# Side-chain swaps in a minibinder against a LytTR-type domain

The starting design was a helical minibinder of 68 residues: GDEEADAEAIDKIFGLVEEYDDNPAEVERKARKMLKRLSRRQIRRIIRVVRKVNPRFADFIERYLRAR

Its target was an HTH LytTR-type domain-containing protein from Emticicia, possibly a single domain of it: MKNLDHTSNCIVTKSDKLKKSQIKLHCSNKFVNVPVDKIVRLEGDCNYTVVHTQNKKYISARTLKHYEGILDDSYFIRVHKSHLVNILYAKGLDIQASSSAIAFDGGKNIEISRRKVKAVIEKFDFYKKS

The predicted pose of the binder on its target:
């Protein structure tokens, strides 16, 4: 028997329809609500998504594109075909002619696709260099 | 159809990832039932993504696939 938890702590208005305070992830017999502000980054692998939070990782049978469509694009930026990152958790950028990366806690560096570099720099500067 | 049952099995396997370290034998028993219906290609994709989160559970699934 599936246990469906439909409780939501977010009132979605017309102006906020793409902004969610939580996402639902499948567990065997229930949905788990993961607060969006705890999500550090999402990593695509084939049709599946690894959701990296501050304290644990989840696996979702939904695509990275699905999450890109429902998460707030003010904070979540697609930096690579396989990576959607929360810019608020970024610690730095390593921008080079041959390759570029965005750094997170724990020494994890995520490759930035060449075409995305300018947009990522602008987003990083807006939120991190006040 | 068969695709819906496969998707359900895959969702259930992903739900077991966080339980594995606490209850390996129980999770392995449940996972075998779910893996039984999946193709080798599906199982390889599952191993790859599970390894990013729980390498020990991925090792079990890989051993299952080799023994099958």
């Amino acid at each position: 028997m599936k246990n469906l938890d439909h409780t939501s702590n977010c009132i979605v208005t017309k102006s906020d329809k793409l902004k969610k305070s939580q996402i639902k992830l499948h567990c065997s017999n229930k949905f788990v609500n993961v607060p969006v502000d705890k999500i550090v980054r999402l990593e695509g692998d084939c049709n599946y998504t690894v959701v990296h939070t501050q304290n644990k990782k989840y696996i979702s049978a939904r695509t990275l594109k699905h999450y890109e469509g429902i998460l707030d694009d003010s904070y979540f930026i697609r930096v690579h075909k396989s990576h959607l990152v929360n810019i608020l958790y970024a610690k730095g950028l390593d921008i080079q002619a041959s390759s570029s990366a965005i750094a997170f806690d724990g020494g994890k560096n995520i490759e930035i696709s060449r075409r995305k570099v300018k947009a990522v720099i602008e987003k990083f500067d807006f939120y991190k260099k006040s | 159809g068969d695709e819906e049952a496969d998707a359900e099995a895959i969702d259930k396997i992903f739900g077991l990832v966080e339980e594995y370290d606490d209850n390996p034998a129980e999770v392995e028993r449940k996972a075998r039932k779910m893996l039984k219906r999946l193709s080798r290609r599906q199982i390889r994709r599952i191993i790859r993504v599970v390894r990013k989160v729980n390498p020990r559970f991925a090792d079990f699934i890989e051993r299952y696939l080799r023994a099958r």

The binder laid helices 1 and 3 against a site made mostly of strands. Its Ile10, Phe14, Val49, Val50 and Val53 covered a hydrophobic patch around target Tyr48 and Ile59. Salt bridges joined binder Glu18 to target Lys56, binder Arg48 to target Asp45, and binder Lys52 to target Glu43 and Asp45.

All structures and binding changes here were predicted by a computational model, not observed in experiments. Each trial made swaps in the incumbent, the best binder so far, and they were discarded unless the variant came out ahead.

Trial 1. Phenylalanine went in place of Asp11, isoleucine in place of Phe14 and phenylalanine in place of Val50. Asp11 had grazed target His26, Ser28 and Ala61, Phe14 had covered target Tyr48 and Ile59 through Ala61, and Val50 had met target Ile59. The variant came out far behind in the prediction. It had no reliable pose, leaving no contacts to interpret.

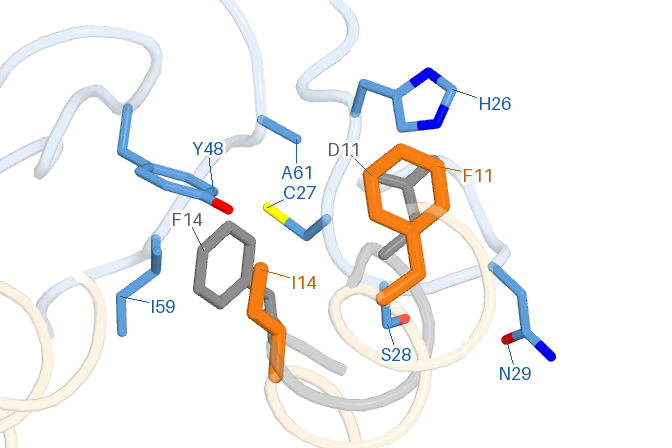
Isoleucine in place of Phe14 and phenylalanine in place of Asp11, old side chains gray and new orange, with target residues including His26, Tyr48 and Ile59 blue. In every panel, a dashed line is a polar contact in that particular model; the text follows the consensus of the predictions, so the two can differ.

Trial 2. The swaps were proline in place of Glu18, methionine in place of Arg45 and alanine in place of Arg48. Glu18 and Arg48 had formed salt bridges, while Arg45 had brushed target Tyr48. By the model, binding became less likely. Met45 reached target Cys46, but both bridges vanished and binder Lys52 lost contacts. Proline may also have strained helix 1.

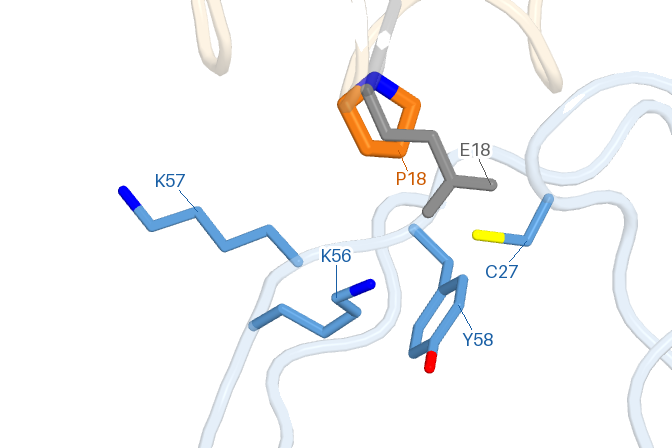
Proline in place of Glu18, near target Cys27, Lys56 and Lys57.

Trial 3. Phenylalanine went in place of Val17, threonine in place of Lys52 and tryptophan in place of Val53. Val17 had skimmed target Ile59, Lys52 had paired with target Glu43 and Asp45, and Val53 had rested on target Val50, Lys57 and Ile59. The prediction put this design behind. Trp53 added target Tyr58, but Thr52 had no steady partner, and binder Glu18 and Arg48 lost their bridges. Lost charge pairs probably outweighed the new contacts.

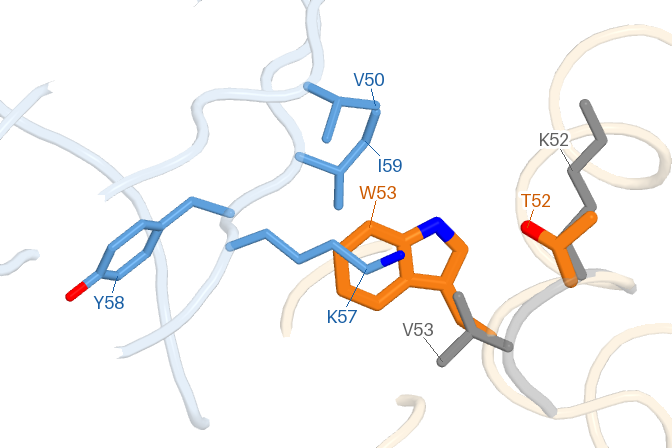
Tryptophan in place of Val53 and threonine in place of Lys52, near target Val50 and Tyr58, with the old binder overlaid on the new pose.

Trial 4. Methionine was tried in place of Asp2, a loop residue without lasting target contact. The design came out about level in the prediction. Methionine found no partner either, which probably explained the result.

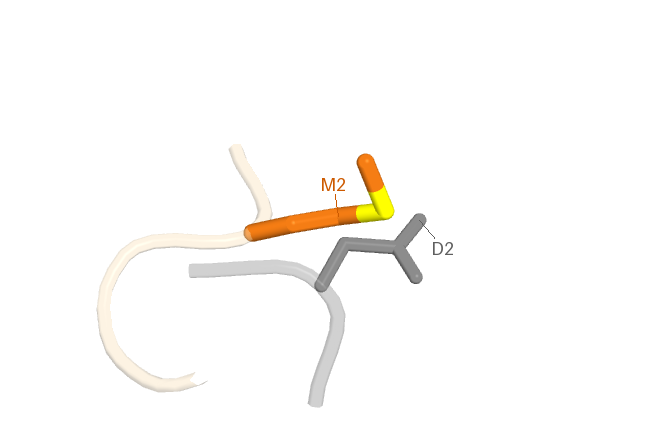
Methionine in place of Asp2, with no target residue nearby and the old binder overlaid on the new pose.

Trial 5. The only swap was isoleucine in place of Phe14, whose ring had spanned target Tyr48, Ile59, Ser60 and Ala61. Binding was about as likely as before, by the model. Isoleucine kept the first two contacts, and binder Asp11 gained a hydrogen bond to target Tyr48. A smaller hydrophobic residue apparently sufficed, so this swap alone did not explain trial 1.

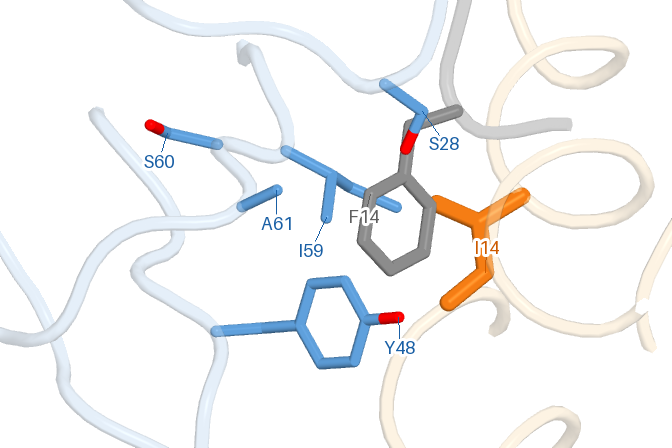
Isoleucine in place of Phe14, near target Tyr48 and Ile59.

Trial 6. Tyrosine went in place of Lys52, which had bridged target Glu43 and Asp45, lain against target Val50 and made a backbone hydrogen bond with target Lys57. The model found binding far less likely. No dependable pose emerged. A neutral, rigid ring presumably could not replace a flexible positive charge beside two acids.

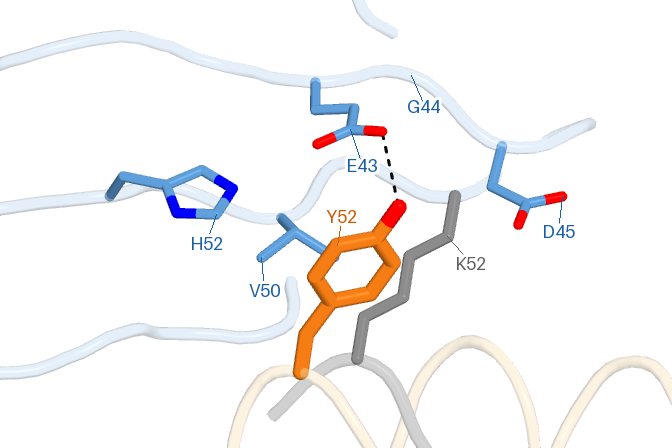
Tyrosine in place of Lys52, near target Glu43, Asp45 and Val50.

Trial 7. Leucine went in place of Glu18, the salt-bridge partner of target Lys56. This design came out ahead in the prediction and became the incumbent. Leu18 settled against target Tyr58, although binder Lys52 lost its backbone hydrogen bond. Exposed salt bridges compete with water, so covering an aromatic ring may have been worth more.

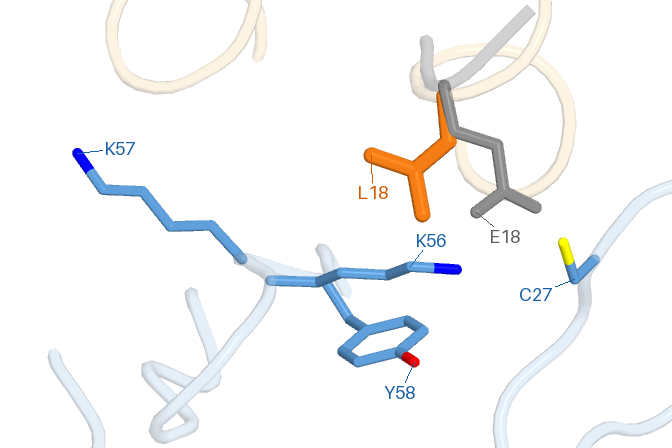
Leucine in place of Glu18, near target Lys56 and Tyr58.

Trial 8. This variant had valine in place of Ile10, phenylalanine in place of Arg45 and leucine in place of Glu62. Ile10 had leaned on target Tyr48, Arg45 had grazed target Cys46 through Tyr48, and Glu62 had lacked steady target contact. It was far less likely to bind, by the model. Its placement was uncertain, and no single swap could be blamed.

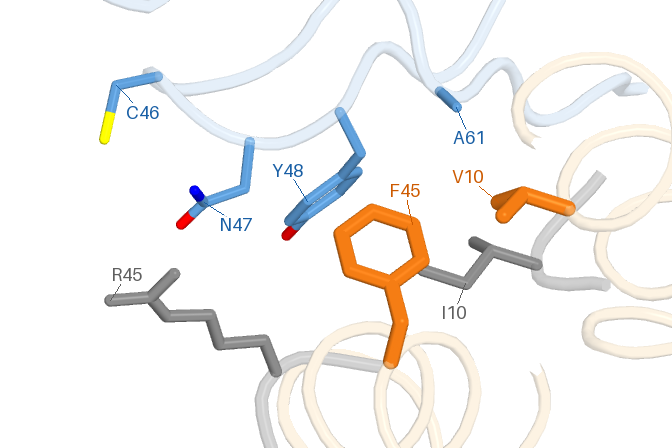
Valine in place of Ile10 and phenylalanine in place of Arg45, near target Cys46 and Tyr48.

Trial 9. Threonine was tried in place of Val17, which had only just reached target Ile59. In the prediction, the variant fell far behind. Thr17 actually sat more firmly against that isoleucine, so the contacts did not explain the drop. Burying a hydroxyl among hydrophobic groups may have been costly.

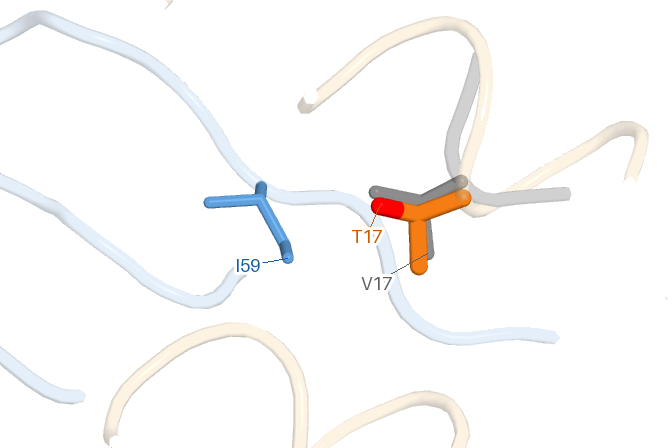
Threonine in place of Val17, beside target Ile59.

Trial 10. Tyrosine went in place of Leu18, lysine in place of Arg48 and tyrosine in place of Val49. Leu18 had touched target Tyr58, Arg48 had bridged target Asp45, and Val49 had nestled among target Asp45, Tyr48 and Ile59. Binding became far less likely, by the model. The binder shifted, losing the Tyr58 contact and that salt bridge. Perhaps the larger rings did not fit the earlier arrangement.

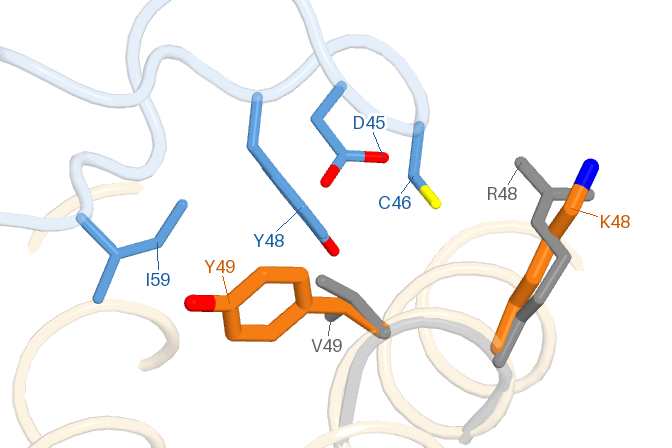
Tyrosine in place of Val49 and lysine in place of Arg48, near target Asp45 and Tyr48, with the old binder overlaid on the new pose.

Trial 11. The swaps were glutamate in place of Lys30, proline in place of Arg40 and phenylalanine in place of Arg45. Binder Lys30 had brushed target Asn29, Arg40 had held no steady target contact, and Arg45 had skirted target Cys46 through Tyr48. The prediction left this design far behind. It could not be placed reliably, possibly because proline disturbed helix 3.

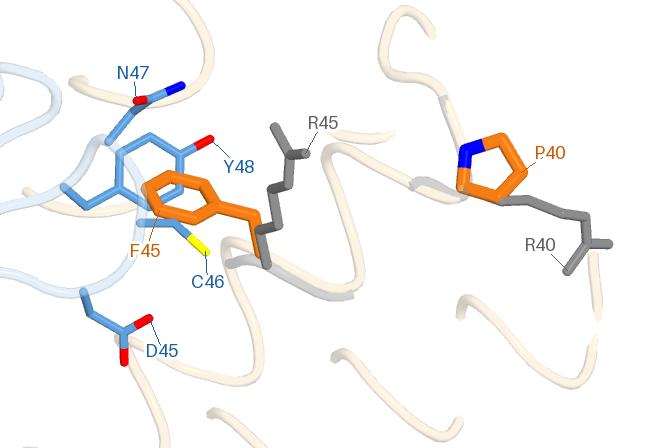
Phenylalanine in place of Arg45 and proline in place of Arg40, overlaid on the earlier pose near target Cys46 and Tyr48.

Trial 12. Arginine went in place of Glu8, valine in place of Ile10 and aspartate in place of Glu19. Glu8 had lacked a steady target partner, Ile10 had met target Tyr48, and Glu19 had hydrogen-bonded to target Ser28. By the model, this design was more likely to bind, and all three swaps joined Leu18 in the incumbent. Val10 and Asp19 preserved the old contacts, Arg8 made none, and binder Asp11 gained a hydrogen bond to target His26. Shorter side chains may have seated helix 1 better, though no swap was tested alone.

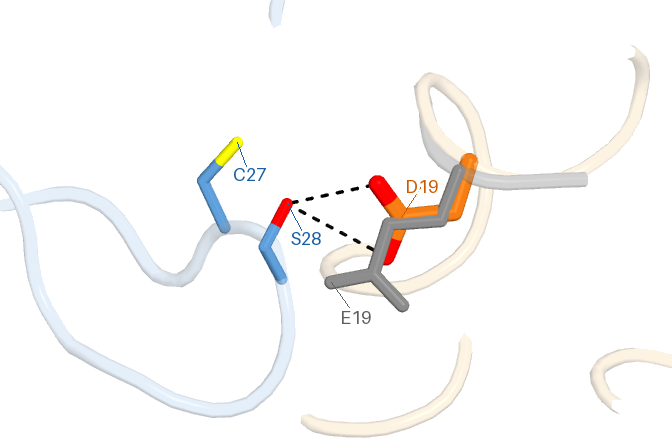
Aspartate in place of Glu19, near target Cys27 and Ser28.

Trial 13. This variant carried arginine in place of Lys30, tyrosine in place of Arg48 and lysine in place of Val49. The old residues had, respectively, grazed target Asn29, bridged target Asp45 and pressed against target Asp45, Tyr48 and Ile59. It came out far behind in the prediction. No trustworthy pose remained, plausibly because a salt bridge was removed while a charge entered the hydrophobic patch.

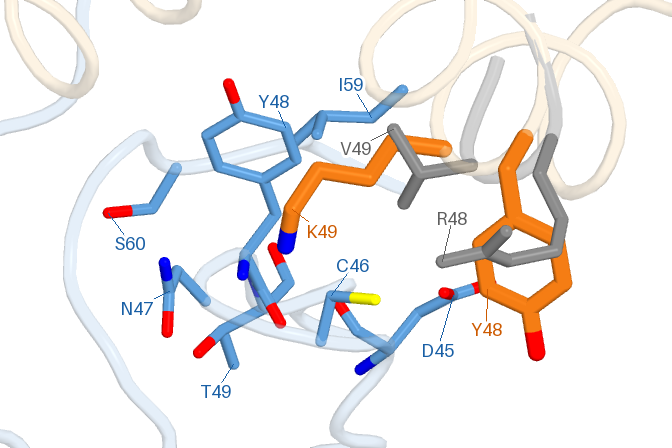
Lysine in place of Val49 and tyrosine in place of Arg48, overlaid on the earlier pose near target Asp45, Tyr48 and Ile59.

Trial 14. Serine went in place of Glu3, asparagine in place of Val27 and phenylalanine in place of Arg45. Only Arg45 had touched the target, lightly, at Asn47 and Tyr48. The model judged binding less likely. Phe45 lay against target Cys46 and Tyr48, but binder Asp11 left target His26 for Ser28. That exchange, or a helix 2 destabilized by asparagine, may have outweighed the added packing.

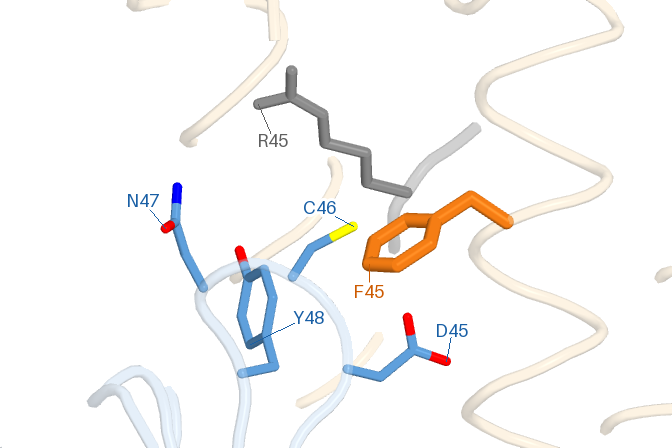
Phenylalanine in place of Arg45, near target Cys46 and Tyr48.

Trial 15. Asparagine was tried in place of Gly15, whose backbone had hydrogen-bonded to that of target Ser28. The design landed far behind in the prediction. The bond disappeared, Asn15 only skimmed target Cys27 through Lys30, and binder Asp11 again left target His26. Having no side chain probably let glycine bring the two backbones together.

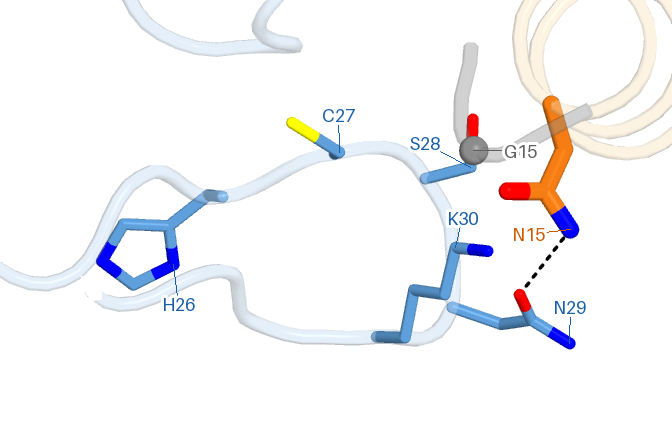
Asparagine in place of Gly15, near target His26 through Lys30.

Trial 16. The swaps were leucine in place of Phe14, threonine in place of Ile46 and methionine in place of Val53. Phe14 and Val53 had covered the patch around target Ile59, while Ile46 had brushed target Tyr48. By the model, binding was far less likely. Without a credible pose, the cause remained unclear.

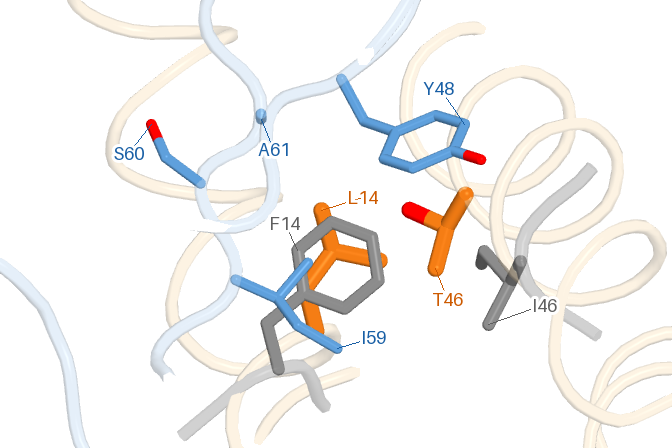
Leucine in place of Phe14 and threonine in place of Ile46, near target Tyr48 and Ile59.

Trial 17. Phenylalanine went in place of Asp11, arginine in place of Phe14 and methionine in place of Val49. Asp11 had hydrogen-bonded to target His26, and the other two had shared target Tyr48 and Ile59. The prediction placed this variant far behind. Its pose was unresolved; removing a hydrogen-bonding side chain and adding charge to the hydrophobic patch could both have contributed.

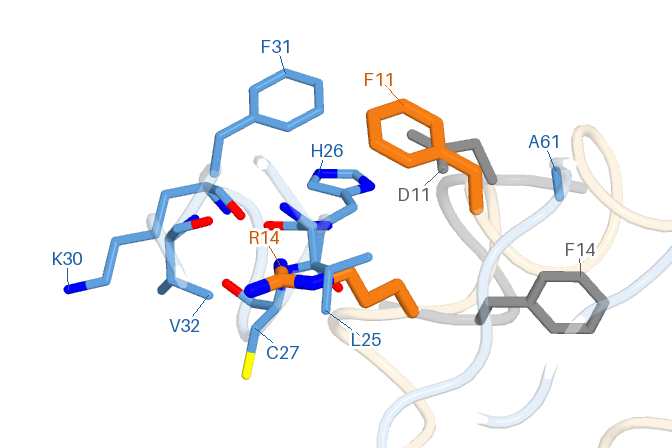
Arginine in place of Phe14 and phenylalanine in place of Asp11, overlaid on the earlier pose near target His26, Phe31 and Ala61.

The best design was that of trial 12, carrying Arg8, Val10, Leu18 and Asp19. It came out far ahead of the start in the prediction, with a confidently modelled interface.

Its sequence was: GDEEADARAVDKIFGLVLDYDDNPAEVERKARKMLKRLSRRQIRRIIRVVRKVNPRFADFIERYLRAR

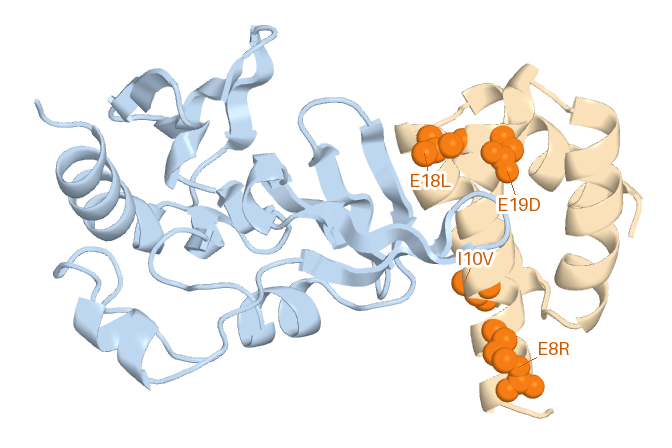
The final complex, target pale blue and binder pale orange, with side chains that differ from the start as orange spheres.

Against this target, the predictions favored hydrophobic cover for target Tyr48 and Ile59, supplied by binder Val10, Phe14, Val17, Val49, Val50 and Val53, with isoleucine tolerated at position 14. At binder position 18, they preferred leucine against target Tyr58 to a salt-bridging glutamate.

Around that patch, they favored positive side chains at binder positions 48 and 52 for the target's acidic Glu43 and Asp45, with the clearest evidence for Lys52. Hydrogen bonds from binder Asp11, Gly15 and Asp19 held target His26 and Ser28.

Single swaps argued against threonine at binder position 17, an aromatic ring at 52 and, judging by asparagine, a side chain at 15. Less certainly, since the swaps came in groups, the predictions also disfavored prolines in the helices and added charge or bulk in the hydrophobic patch.